The starting design was a 126-residue nanobody directed against acylphosphatase from Burkholderia ambifaria, and it sat on the target mainly through CDR1 and CDR3.

Target sequence: MSRNELDERIETYYVRVRGVVQGVGFRHATVREAHALKLRGWVANLEDGSVEAMIQGPGAQIDRMLAWLRHGPPAARVTEVTFEERLIERRFDRFQQQ

Starting design: QVQLVESGGGLVQPGGSLRLSCVASGFPFSDYPFRAMGWFRQAPGKEREGLSRISLGSDGTTSYSDSVKGRFTISRDNAKNTVYLQMNSLKPEDTAVYYCARSAASATSWSQYVFWGQGTQVTVSS

All structures and effects described here came from computation, and none was measured in an experiment. Residues are numbered sequentially along each chain, not by an antibody scheme.

In CDR1, the binder's Y32, P33 and F34 lay along the target helix that includes G59 through R70, while its R35 formed salt bridges with target E11 and D63. In CDR3, A105 and S106 met the target's strands around Y13 and F83, and R102 paired with target E11, close to the like charge of R9. The binder's F115 also touched that arginine, and its framework residue V2 rested on target D7.

The first design carried P33N, replacing a CDR1 proline that lay against D63 of the target helix. The mutation was expected to weaken the complex, so the starting design remained the baseline. The asparagine could not be placed reliably. Proline restricts the backbone, and it may have helped hold this loop in shape against the helix.

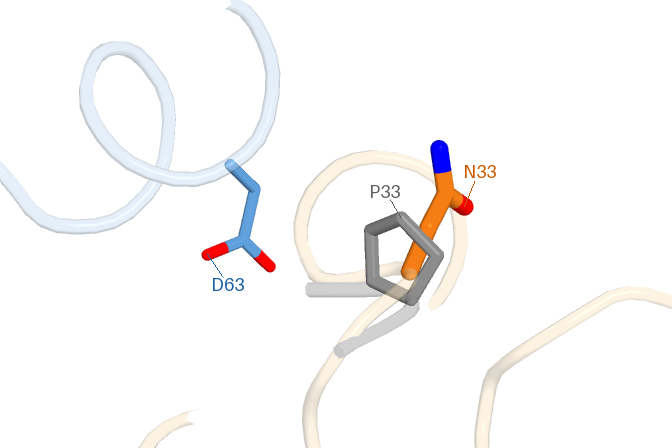
Binder mutation P33N beside target D63, with the old side chain in gray, the new one in orange and the target's residues in blue. The close-ups each come from a single predicted structure, whose polar contacts are dashed; the text counts only contacts that most of the models share.

S106F put an aromatic ring in CDR3, where the serine had rested on target F83. In this mutant, predicted binding was greatly diminished, and the serine stayed. No dependable pose emerged, but a plausible reading was that the space beside F83 could not take so large a side chain.

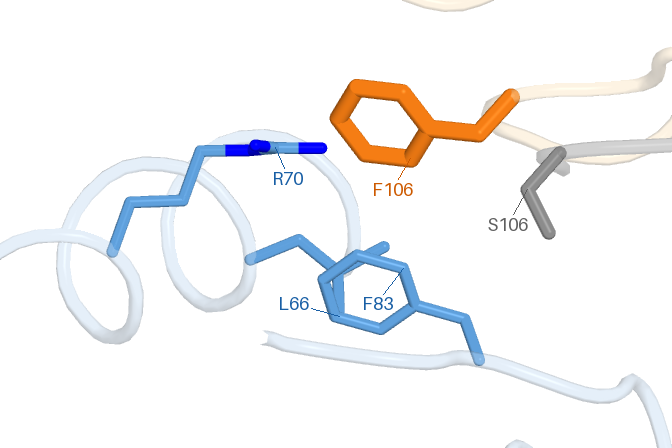
Binder mutation S106F with target L66, R70 and F83.

Y32F removed the hydroxyl from a CDR1 tyrosine that covered target G59 and A60. What this did to the binder's predicted affinity was negligible, and the mutation was not kept. Phenylalanine covered the same helix residues, which suggested that the ring supplied the contact and the hydroxyl added little.

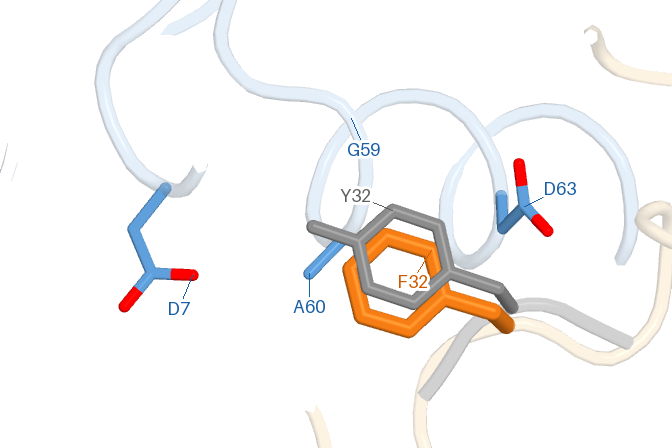
Binder mutation Y32F with target D7, G59, A60 and D63.

V114R changed a CDR3 valine that had no consistent contact with the target. The modeled complex suggested much tighter binding than the baseline's, and this design became the new baseline. The arginine lay against the target's strand residue E85 and formed a salt bridge with it, while binder Q1 gained a contact with target E5. The likely reason for the gain was that a long, positive side chain could reach a carboxylate that valine could neither touch nor complement.

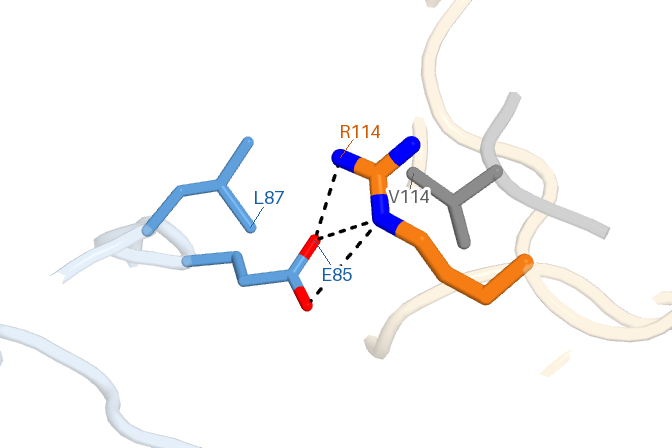
Binder mutation V114R with target E85 and L87.

On the V114R baseline, R35K altered the CDR1 arginine that bridged target E11 and D63 and hydrogen-bonded to the backbone of G59. It was expected to weaken the complex severely and was set aside. The model gave the lysine no trustworthy placement. Charge alone was apparently insufficient, perhaps because lysine's single amine cannot span several partners as arginine's broad guanidinium group does.

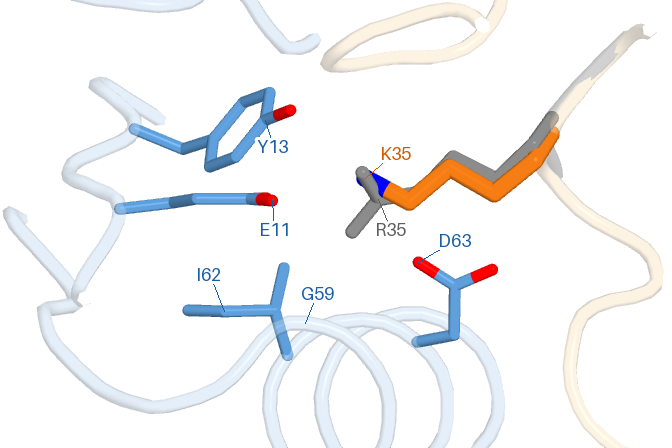
The R35K variant laid onto the earlier design's pose, with target E11, Y13, G59, I62 and D63.

R35H exchanged the same arginine, with its links to target E11, D63 and G59, for histidine. The mutant's computed binding fell far below the baseline's. Its pose was too uncertain to read contacts from. Histidine is shorter and mostly uncharged at neutral pH, so it probably could not serve both acidic residues.

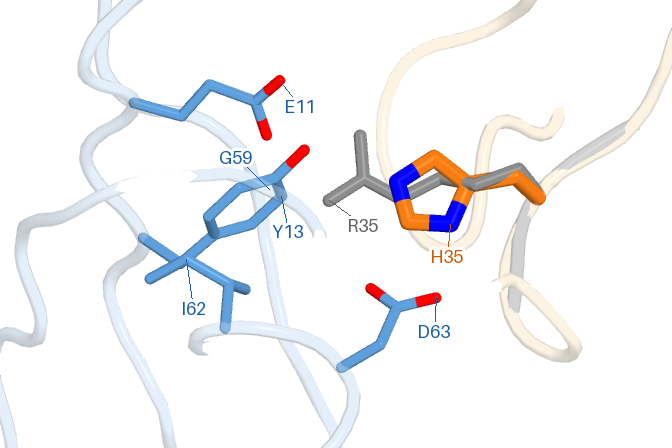
The R35H variant laid onto the earlier design's pose, with target E11, Y13, G59, I62 and D63.

F29L trimmed a CDR1 phenylalanine that made no lasting contact with the target. Its effect on the binder was to raise predicted affinity, making F29L+V114R the baseline. Leucine made no lasting contact either, and both the binder Q1 contact with target E5 and the binder R102 salt bridge to target E11 disappeared. The contacts did not explain the gain, although a change in the loop's internal packing was possible.

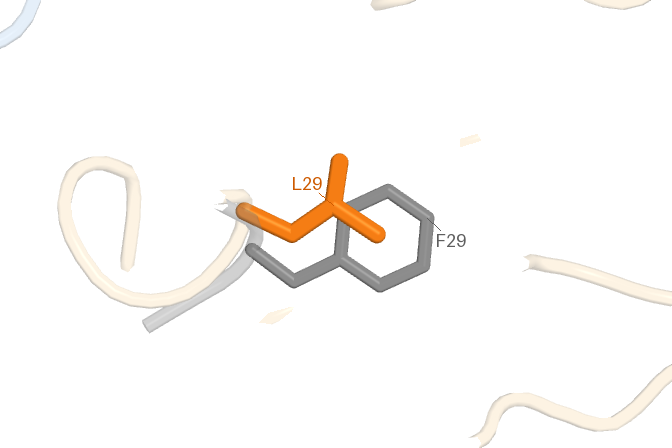
Binder mutation F29L, with no target residue close enough to be drawn.

A105G removed the methyl group from a CDR3 alanine that nestled against target Y13 and F83 and hydrogen-bonded to Y13 through its backbone. Modeling suggested far looser binding than the baseline's, so alanine was retained. The glycine's position could not be established. Losing the methyl probably cost hydrophobic contact with the two rings, and a more flexible backbone may also have unsettled the hydrogen bond.

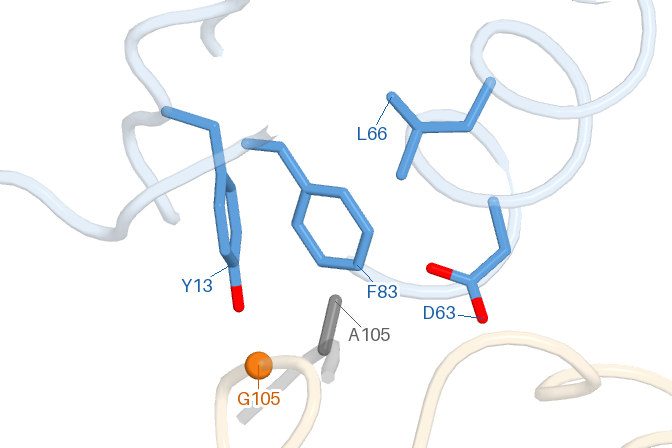
Binder mutation A105G with target Y13, D63, L66 and F83.

F34Y added a hydroxyl to the CDR1 phenylalanine that sat among target D63, L66, A67, R70 and F83, with a backbone hydrogen bond to D63. The change was expected to weaken the complex and was not carried forward. Tyrosine kept the hydrogen bond and most of the packing but lost touch with R70, and binder R35 no longer packed against D63. This largely nonpolar site seemed to accommodate the added polar group only at some cost in fit.

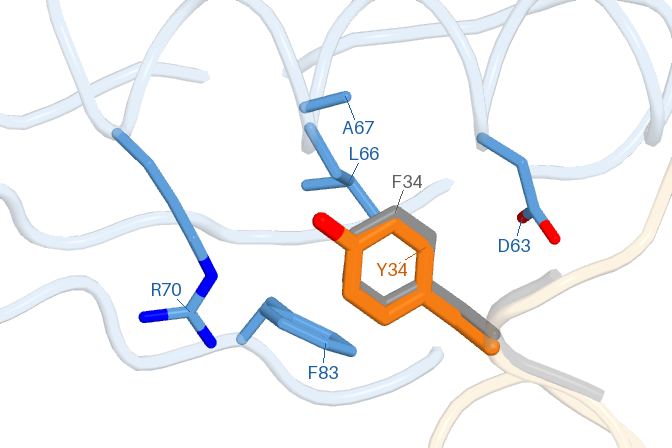
Binder mutation F34Y with target D63, L66, A67, R70 and F83.

F27L replaced another CDR1 phenylalanine that had no stable contact with the target. Predicted binding was sharply diminished in this mutant, and the baseline stood. Leucine also lacked stable target contacts, so the interface offered no explanation. The ring may have supported CDR1 from within, a role that leucine could not fill here even though the same exchange was favored at position 29.

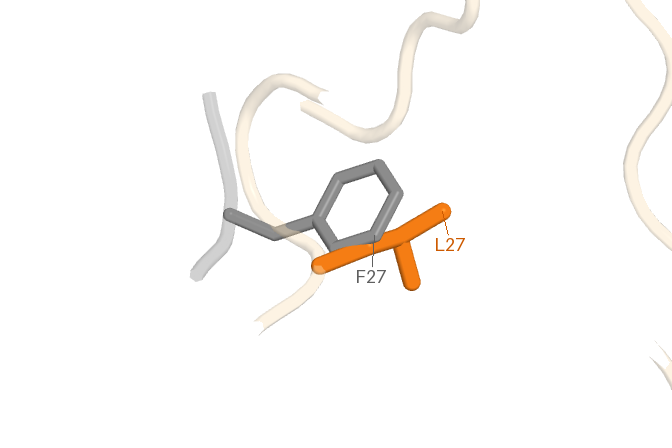
Binder mutation F27L, with the old binder laid onto the new pose and no target residue close enough to be drawn.

Y32F was then made on the F29L+V114R baseline, where the tyrosine hydrogen-bonded to target E8 as well as covering G59 and A60. It left the binder's computed affinity about the same and was not adopted. Phenylalanine kept the helix contacts but could not bond to E8, which implied that this hydrogen bond contributed little.

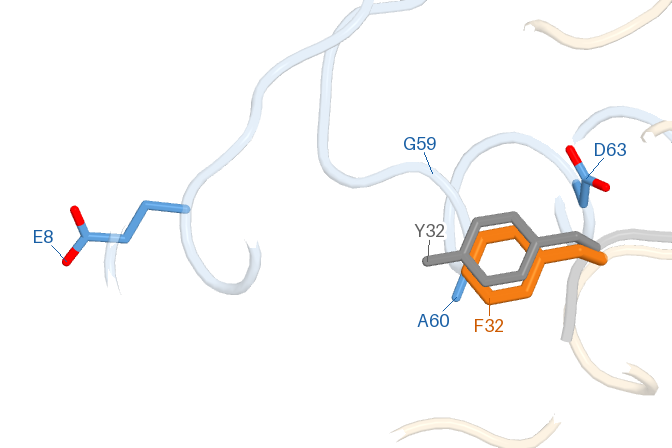
Binder mutation Y32F with target E8, G59, A60 and D63.

G26R placed a long, positive side chain at a CDR1 glycine with no regular target contact. The modeled complex suggested essentially no change in binding, and glycine stayed. The arginine came near the like charge of target R3. Any repulsion was apparently small, perhaps because side chains at the edge of an interface have room to move apart.

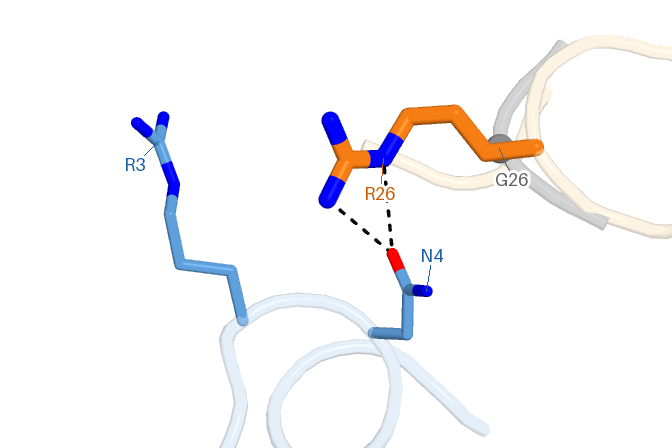
Binder mutation G26R with target R3 and N4.

R35N put a short, neutral amide in place of the CDR1 arginine, which in this baseline paired with target E11 and D63, bonded to the G59 backbone and lay against G59 and D63. A much weaker complex was expected, and the mutation was dropped. No reliable pose was obtained. Together with lysine and histidine, the result suggested that the site needed arginine's combination of reach, charge and hydrogen-bond donors.

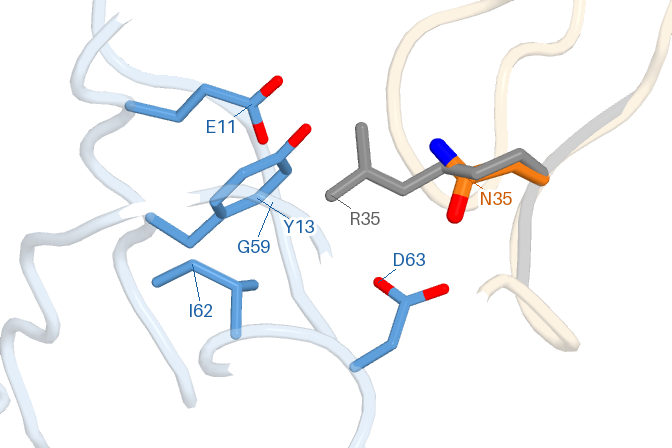
The R35N variant laid onto the earlier design's pose, with target E11, Y13, G59, I62 and D63.

G26D introduced a negative charge at the CDR1 glycine that stood clear of the target. The mutant's predicted binding was roughly preserved, and the baseline did not change. Aspartate found no consistent partner. With either charge tolerated, position 26 appeared to lie outside the working interface.

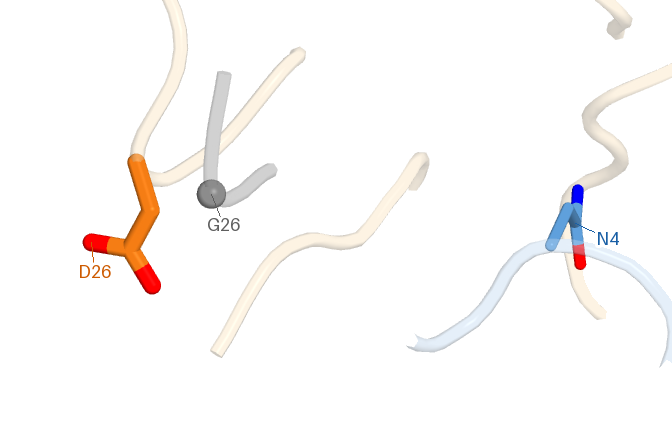
Binder mutation G26D with target N4.

S106Y replaced the CDR3 serine that leaned on target F83 with tyrosine. This lowered the binder's predicted affinity by a wide margin, and it was not kept. The tyrosine reached target L66 as well as F83, but binder F34 lost its contacts with R70 and F83, and binder A105 lost its own with F83. The new ring seemed to crowd out more useful neighbors, which would also fit the result for phenylalanine.

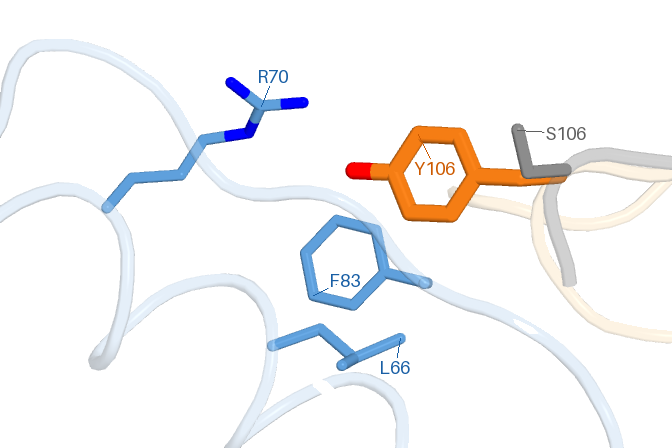
Binder mutation S106Y with target L66, R70 and F83.

Y32N removed the CDR1 ring that covered target G59 and A60, along with the hydroxyl that bonded to E8. The modeled complex pointed to much looser binding than the baseline's, so tyrosine remained. Asparagine hydrogen-bonded to target D63, but the pose shifted, and D63 lost both its contact with binder P33 and its hydrogen bond to the backbone of binder F34. Since phenylalanine had been tolerated, the aromatic ring was probably what kept this stretch seated on the helix.

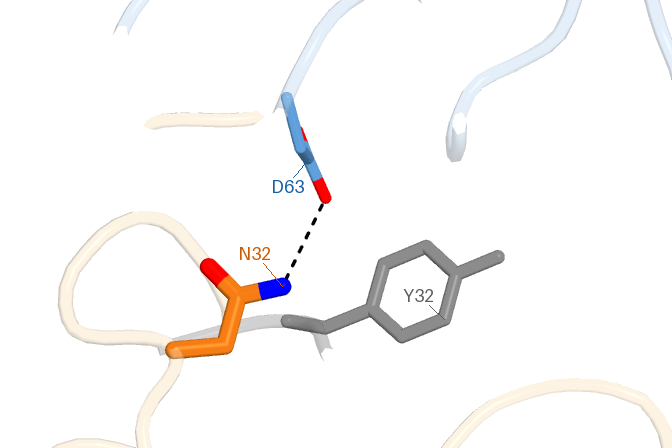
Binder mutation Y32N with target D63, the old binder laid onto the new pose.

S106G removed the side chain of the CDR3 serine that touched target F83. It was expected to strengthen the complex and was carried forward. Glycine only grazed F83, so no added contact at this position accounted for the gain. Given how both aromatic replacements had fared, less bulk or a freer backbone may have let the neighboring residues settle better.

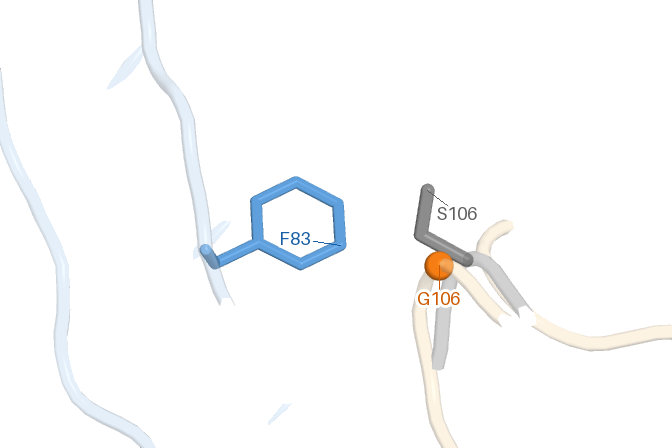
Binder mutation S106G with target F83.

The best design overall was F29L+S106G+V114R, which was predicted to bind far better than the starting design and had a confidently modeled interface.

Final design: QVQLVESGGGLVQPGGSLRLSCVASGFPLSDYPFRAMGWFRQAPGKEREGLSRISLGSDGTTSYSDSVKGRFTISRDNAKNTVYLQMNSLKPEDTAVYYCARSAAGATSWSQYRFWGQGTQVTVSS

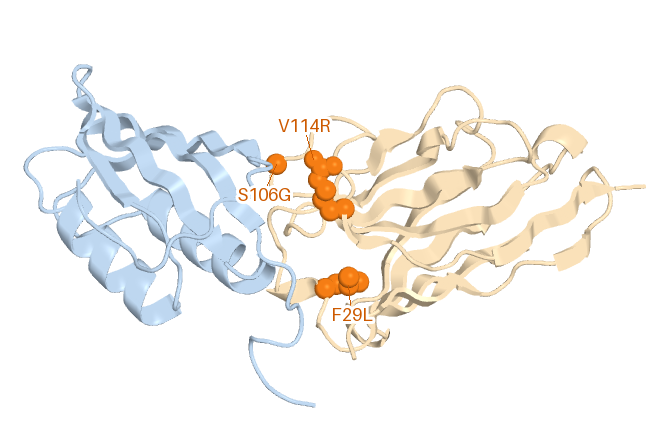
The whole final complex, with the target in pale blue, the binder in pale orange and the side chains that differ from the start as orange spheres.

Against the target's helix, the predictions favored a CDR1 with an aromatic ring at position 32 over G59 and A60, proline at 33 against D63, and phenylalanine at 34 among L66, A67, R70 and F83. They strongly favored arginine at binder position 35, linking target E11, D63 and the G59 backbone. Against the strands, they favored a CDR3 with alanine at 105 on target Y13 and F83, glycine at 106, and arginine at 114, which in the final model paired with target E85 and also lay against R9 and L87. Away from direct contact, the binder did better with phenylalanine at 27 and leucine at 29, while position 26 accepted either charge.

The predictions argued against replacing binder R35, even with lysine, and against an aromatic side chain at 106, a hydroxyl on F34, loss of the methyl at 105, or loss of the rings at 27, 32 and 33. Overall, they favored close, uncrowded nonpolar packing around target F83, with arginines reaching the acidic residues E11, D63 and E85.